Target, ribosome-binding factor A from Brockia lithotrophica: MGKVRAMRVAEGIRREVGELLLRGVKDPRLKHFHVTRVEVSQDLSVARVHVGFLGPEAEEAAAFAALERAAGFFRSEVGKVLGLRHAPEIRFHLDPSARHSQRIQELLREVREEASASPGFAQDSQEPERGTFEEPHG

Starting antibody Fv, numbered sequentially along each chain: VH: EVQLVESGGGLVQPGGSLRLSCSASGFTFSYHFMHWVRQVPGKGLVWISFTAAEEDYTAYADSVRGRFIISRDNAKNTLYLEMNNLRGEDTAVYYCAREEIGYSDWGQGTLVTVSS VL: DIQLTQSPDSLAVSLGERATINCKSSQSLFDSPLGNNLLNWYQQRPGQPPRLLIHWASRRASGVPDRFSGSGFGTDFTLTITSLQAEDVAIYYCQQSFSEVPTFGQGTKLEIK

Computed backbone of the complex, before any changes:
Amino acid sequence: MGKVRAMRVAEGIRREVGELLLRGVKDPRLKHFHVTRVEVSQDLSVARVHVGFLGPEAEEAAAFAALERAAGFFRSEVGKVLGLRHAPEIRFHLDPSARHSQRIQELLREVREEASASPGFAQDSQEPERGTFEEPHG
Amino acid sequence: EVQLVESGGGLVQPGGSLRLSCSASGFTFSYHFMHWVRQVPGKGLVWISFTAAEEDYTAYADSVRGRFIISRDNAKNTLYLEMNNLRGEDTAVYYCAREEIGYSDWGQGTLVTVSS
Amino acid sequence: DIQLTQSPDSLAVSLGERATINCKSSQSLFDSPLGNNLLNWYQQRPGQPPRLLIHWASRRASGVPDRFSGSGFGTDFTLTITSLQAEDVAIYYCQQSFSEVPTFGQGTKLEIK
Repeated sequence: MGKVRAMRVAEGIRREVGELLLRGVKDPRLKHFHVTRVEVSQDLSVARVHVGFLGPEAEEAAAFAALERAAGFFRSEVGKVLGLRHAPEIRFHLDPSARHSQRIQELLREVREEASASPGFAQDSQEPERGTFEEPHG
Repeated sequence: EVQLVESGGGLVQPGGSLRLSCSASGFTFSYHFMHWVRQVPGKGLVWISFTAAEEDYTAYADSVRGRFIISRDNAKNTLYLEMNNLRGEDTAVYYCAREEIGYSDWGQGTLVTVSS
Repeated sequence: DIQLTQSPDSLAVSLGERATINCKSSQSLFDSPLGNNLLNWYQQRPGQPPRLLIHWASRRASGVPDRFSGSGFGTDFTLTITSLQAEDVAIYYCQQSFSEVPTFGQGTKLEIK
């Protein structure tokens, strides 16, 4: 069993879940998630997908519950795209470090602009790939 | 459109050093393993090195281990190969490749010539 | 390292006919957790970089015509090109991603007879 194999599957899952969050889901609450990292068990049975939430704080809990309910959809799509005989079970975890980093960037932008309401939204360019993930401890 | 553009090749004397770069665009660079593969003109493909998406794992062919250093800068979408103590047998076209399943995208290559 | 031996080293085939290229691995490339044989095929036309044709023994990459097909299991793999066309003149390489150190076959040169 290879450490590199689990890493390759994790990178594939990160890519595909990220793409699904961006373009493959209809629920607008899920559009605020991004994948921070993915950890895959060595037997490829479980994938821990850590996610950050960049939406309004009041919406986070409901959005995450919706994401968890969609785990079967993500599992099915990941298995199909990556060609896995048995796709890993997808388990989402909310990553507070991504939230803290975004908040810090927002505060720095507000200080720089000297205005209370100037939220810029940065977009990254990307291929059809996406992923989100949360550690069990966070 | 996925593009990979290698640069930094050229003529160097034995024992010298070069640093190759591969500029990536058209995809999320930080999601992919990246590879260097070389080809002596008129000869076959030889894998050199890869780095995992977050640079948390690297691997090298025995022929270059200890002399070549792969690295990446995900903020700049750039892959690097630092080549030290170059030898005549290192003369080749060096390709940058993106891994999805297999090496789905390749650059056009950059020629490194090691000659007195 | 896993050695890949291709056969033949070269072949010439008439337009519209079938070409068959074999790749033999020094050990099995079947990865039980993935459920796949980790053997890929590449085409390299003169003066061009390699192009992925087949991944995981039998799966065509995006944009590859269906006249290209791969098969095999374990140690023995085959690339088949039906209805050979002029643009198929190239060197074909197999490559394994089973071990940490990927390796390529020596290449098979395909020419028009």

All structures and outcomes here are computed predictions, without experimental backing.

## Round 1

For binding to the target, VH H32→Y with VH I101→Y is predicted to be beneficial, and this becomes the current lead. VH Y32 rests against target R15, as histidine did. VH Y101 keeps isoleucine's contact with target L82 and adds a hydrogen bond to the V81 backbone, a plausible gain, though the pose also shifts.

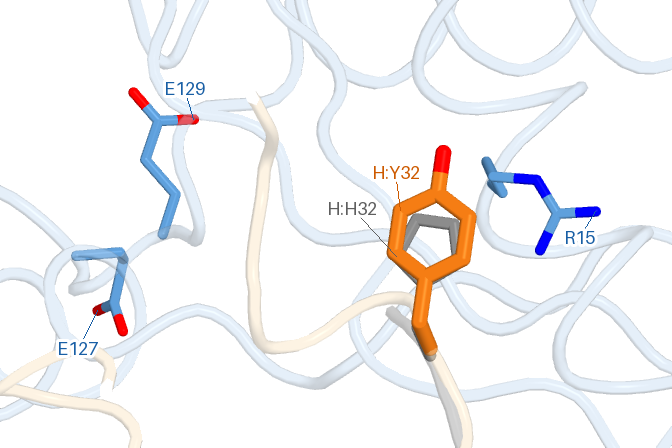
VH H32→Y near target R15, with the old side chain gray, the new one orange and target residues blue. Each close-up shows one of several predicted models, with close polar atoms joined by dashes; the discussion ignores those that don't recur across predictions.

## Round 2

With VH Y32→D and VL L34→K, predicted affinity falls. VH D32 trades packing on target R15 for a salt bridge. VL K34 leaves target L44 for L84 and the R85 backbone, while remaining beside the like-charged R5. The pose shifts and VL R59 loses target G83, so the new polar contacts may not repay what is displaced.

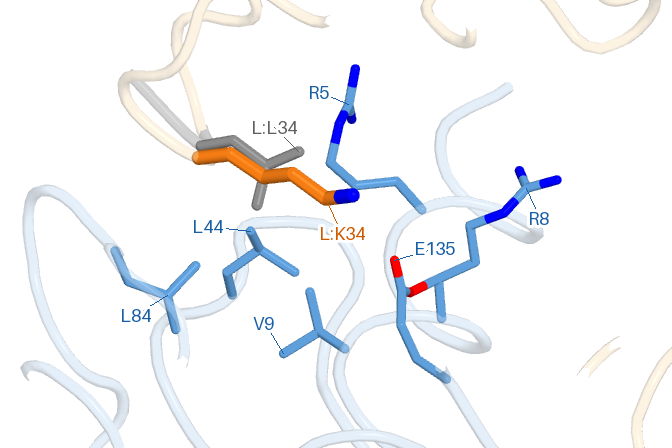
VL L34→K with target R5, L44 and L84.

## Round 3

Relative to the current lead, VH F33→W with VL G35→V makes a poorer binder in the prediction. The larger ring adds target V4 to its M7, R8 and E11 contacts, but VH Y57 loses target K3, possibly through crowding. VL V35 lies against target R85, replacing glycine's backbone hydrogen bond.

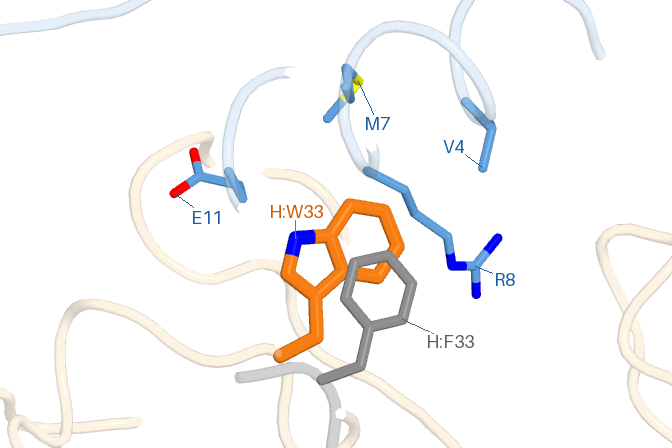
VH F33→W with target V4, M7, R8 and E11.

## Round 4

What VH S30→Q with VH F33→G does to modelled binding is reduce it sharply. VH Q30 loses serine's backbone hydrogen bond to target R14, and glycine removes the ring covering target M7, R8 and E11. The pose shifts and the salt bridge from VH E99 to target R8 breaks, suggesting that the ring supports its surroundings.

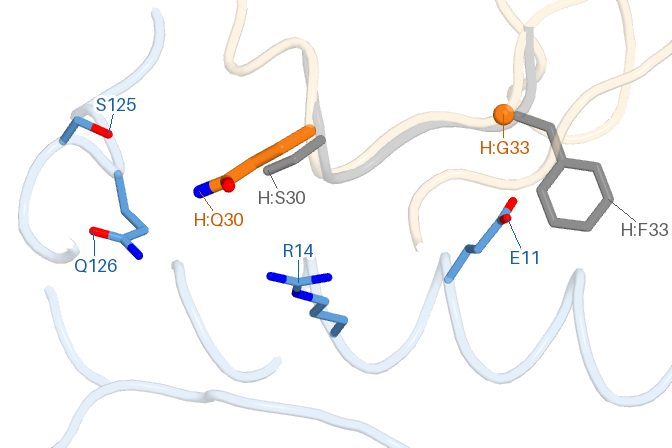
VH S30→Q and F33→G near target E11 and R14, with the old binder laid onto the new pose.

## Round 5

The variant with VH E54→Q and VL G35→Y is expected to bind more tightly than the current lead, and replaces it. VH Q54 gives up a salt bridge to target R14 but gains hydrogen bonds involving E11 and the V38 backbone. Unlike glutamate, its amide can donate to a backbone carbonyl. Neighboring VH E55 now pairs with target R37, and VL Y35 packs against target R85 in place of a backbone hydrogen bond.

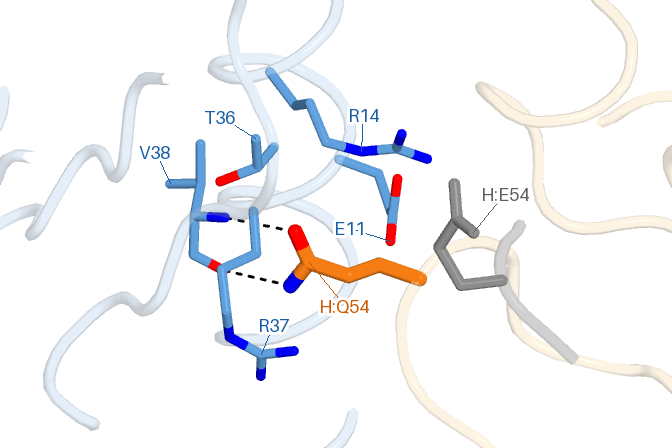
VH E54→Q with target E11, R14, R37 and V38.

## Round 6

If VH Y57→M and VL W56→H are made, the binder is predicted to bind much worse. Methionine keeps target V4 and M7 but misses K3, which tyrosine reached. VL H56 loses tryptophan's faint contact with target L82, G83 and L84. The links from VH E55 to target R37 and from VL R59 to target G83 also disappear.

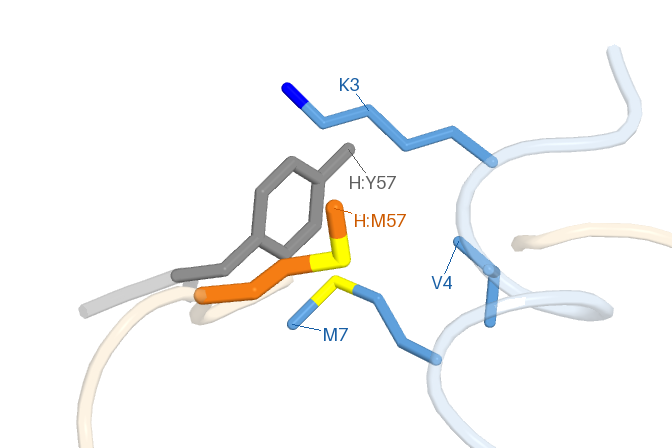
VH Y57→M with target K3, V4 and M7.

## Round 7

For predicted binding, VH Y31→F with VL N36→L is very harmful. VH F31 lies against target R14 and R15 just as tyrosine did, and VL 36 only grazes target G83 before and after. Both replacements remove polar groups, but the contacts do not explain the drop.

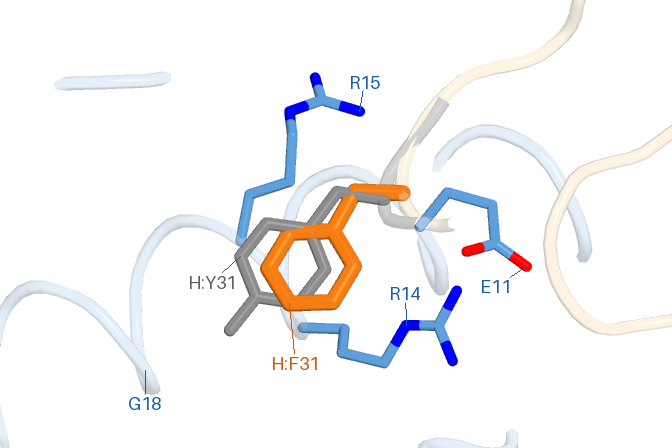
VH Y31→F with target R14 and R15.

## Round 8

With VH F33→I and VL R59→K, computed affinity stays about where it was, and the current lead is kept. Isoleucine covers the same target M7, R8 and E11, so a medium-sized hydrophobic side chain may suffice without a ring. VL K59 loses arginine's hold on target G83, which hints that this contact is dispensable.

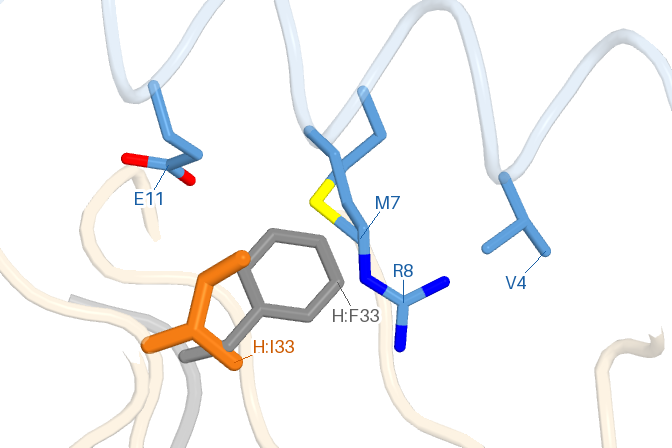
VH F33→I with target M7, R8 and E11.

## Round 9

Relative to the current lead, VH Y31→D with VH E55→M gives a poorer predicted binder. VH D31 turns packing on target R14 into a salt bridge and stays against R15. VH M55 still touches target M7 but cannot pair with R37, and VH Q54 loses that arginine too. The bridge lost may matter more than the one gained.

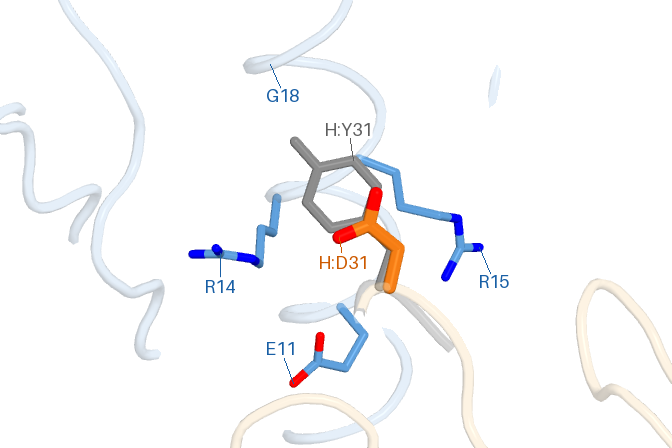
VH Y31→D with target R14 and R15.

## Round 10

What VH Y32→H with VL Y35→G does to predicted binding is reduce it. Both restore starting residues. Histidine still meets target R15, but glycine leaves R85 almost uncovered, and VH E55 loses its bridge to target R37. At least one of the two tyrosines therefore seems useful.

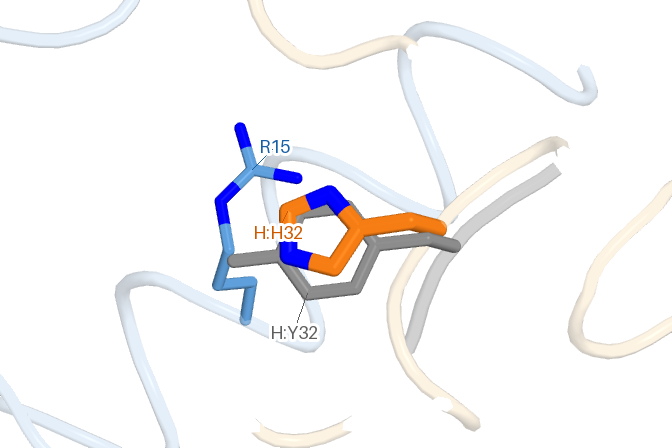
VH Y32→H beside target R15.

## Round 11

The variant with VH E55→Y and VH Y57→W is expected to bind far less tightly than the current lead. VH Y55 exchanges the bridge to target R37 for contact with A10 and a hydrogen bond to the V38 backbone, while VH W57 misses target K3. VH F33, F50 and A53 all lose contacts with the target's first helix, perhaps displaced by the added bulk.

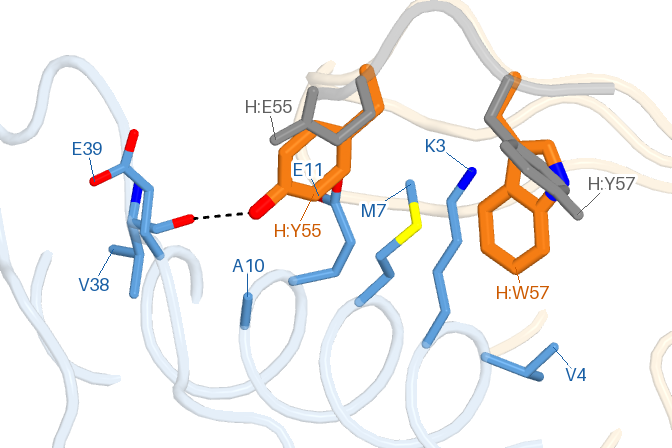
VH E55→Y and Y57→W with target K3, V4, M7, A10 and V38.

## Round 12

If VH S30→E and VH E99→Q are made, modelled binding is much worse. VH E30 retains the backbone hydrogen bond to target R14, whereas neutral VH Q99 loses the salt bridge and most of its contact with target R8. That missing charge pair is the likelier cause.

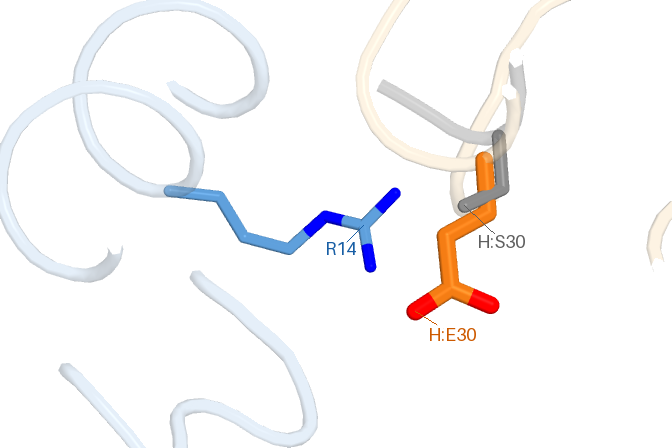
VH S30→E beside target R14.

## Round 13

For binding to the target, VH A53→I with VL Y35→W is computed to be very harmful. VL W35 still covers target R85, but VH I53 loses alanine's contact with target E11. The pose shifts, pulling VH S30 and Q54 off target R14, as might happen if the branched side chain lacks room.

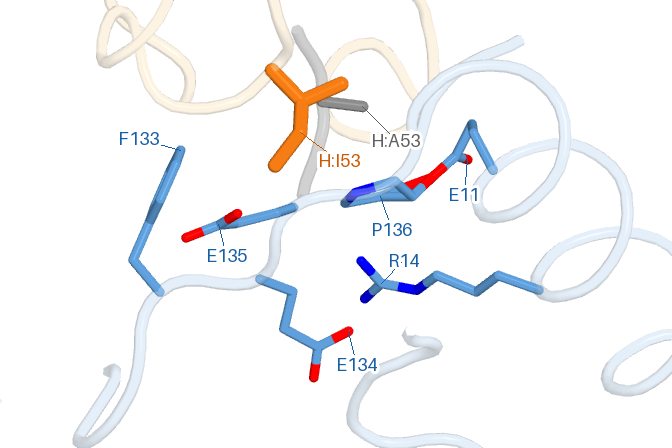
VH A53→I near target E11 and R14.

## Round 14

With VH Y57→D and VL P33→W, predicted affinity falls steeply. The complex cannot be modelled reliably, so the new contacts are unknown. The replacements remove a ring that lay across target K3, V4 and M7, and a compact proline that sat against target R5 and L44.

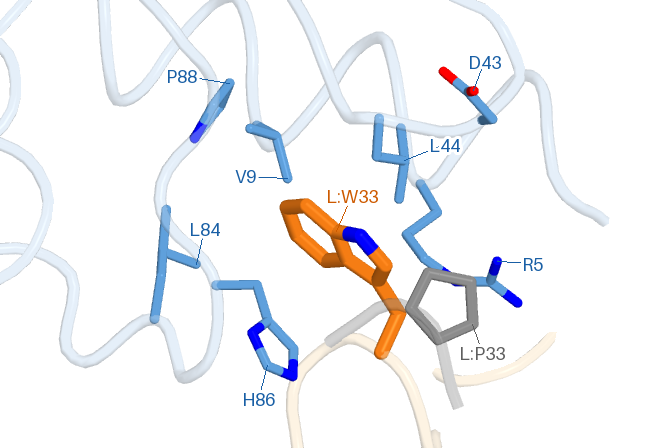
VL P33→W near target R5, D43 and L44.

## Round 15

Relative to the current lead, VH Y31→K with VH Y101→R makes a better predicted binder, and both are carried forward. VH K31 leaves target R14, stays against R15 and gains a backbone hydrogen bond to it. VH R101 keeps the bond to the target V81 backbone but no longer packs against L82. These contacts do not readily explain the gain.

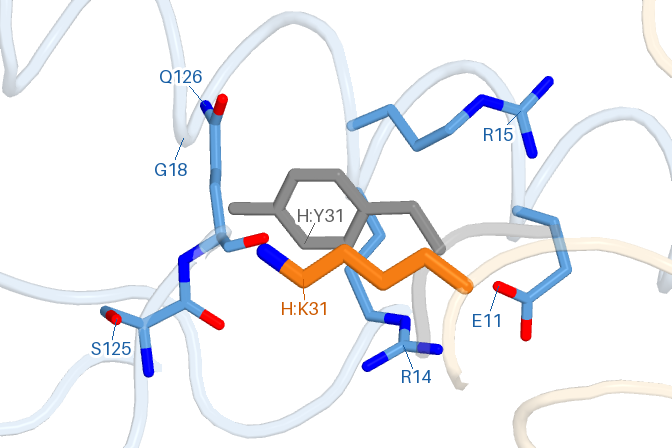
VH Y31→K with target E11, R14 and R15.

## Round 16

What VH Y32→R with VH Q54→D does to computed binding is reduce it greatly. VH R32 brings positive charge against target R15, and VH K31 leaves R15 for the like-charged R14. VH D54 forms a salt bridge with target R14 but abandons E11, R37 and V38, and VH E55 loses its bridge as well. Repulsion and lost hydrogen bonds may both contribute.

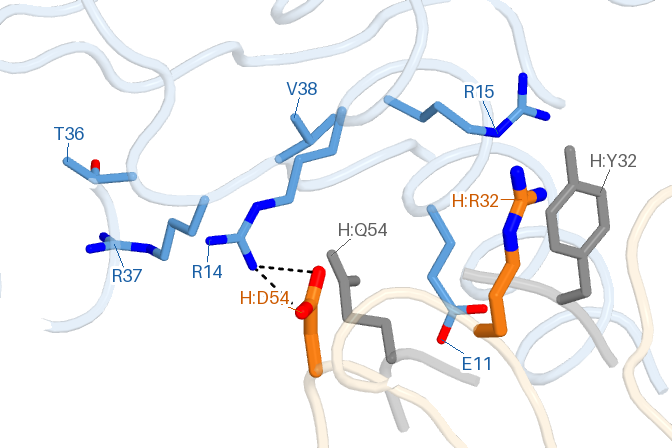
VH Y32→R and Q54→D with target E11, R14, R15, R37 and V38.

## What the target wants

The best design comes from round 15, carries VH K31, Y32, Q54 and R101 plus VL Y35, and is confidently modelled, with far better predicted binding than the start.

Final sequence: VH: EVQLVESGGGLVQPGGSLRLSCSASGFTFSKYFMHWVRQVPGKGLVWISFTAAQEDYTAYADSVRGRFIISRDNAKNTLYLEMNNLRGEDTAVYYCAREERGYSDWGQGTLVTVSS VL: DIQLTQSPDSLAVSLGERATINCKSSQSLFDSPLYNNLLNWYQQRPGQPPRLLIHWASRRASGVPDRFSGSGFGTDFTLTITSLQAEDVAIYYCQQSFSEVPTFGQGTKLEIK

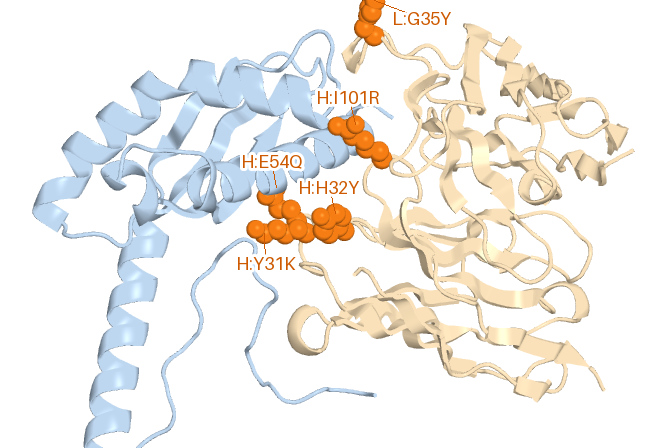
The final complex, with the target pale blue, the binder pale orange and side chains that differ from the start as orange spheres.

Because replacements come in pairs, individual preferences are inferences. Along the target's first helix, the predictions favor phenylalanine or isoleucine at VH 33 over M7, R8 and E11, tyrosine at VH 57 over K3, V4 and M7, and a small residue at VH 53. They favor acids at VH 99 and VH 55, paired with target R8 and R37, while VL D31 pairs with target R5.

Elsewhere, they favor tyrosines at VH 32 and VL 35 against target R15 and R85, and hydrogen-bond donors at VH 54 and VH 101 for the target V38 and V81 backbones. VH K31 is favored together with VH R101.

The predictions argue against glycine or tryptophan at VH 33, extra bulk at VH 53, replacing VH Y57, and either charge at VH 32. Although the target surface is rich in arginine, adding acids is no shortcut: every variant with a new acid near target R14 or R15 is predicted to bind worse.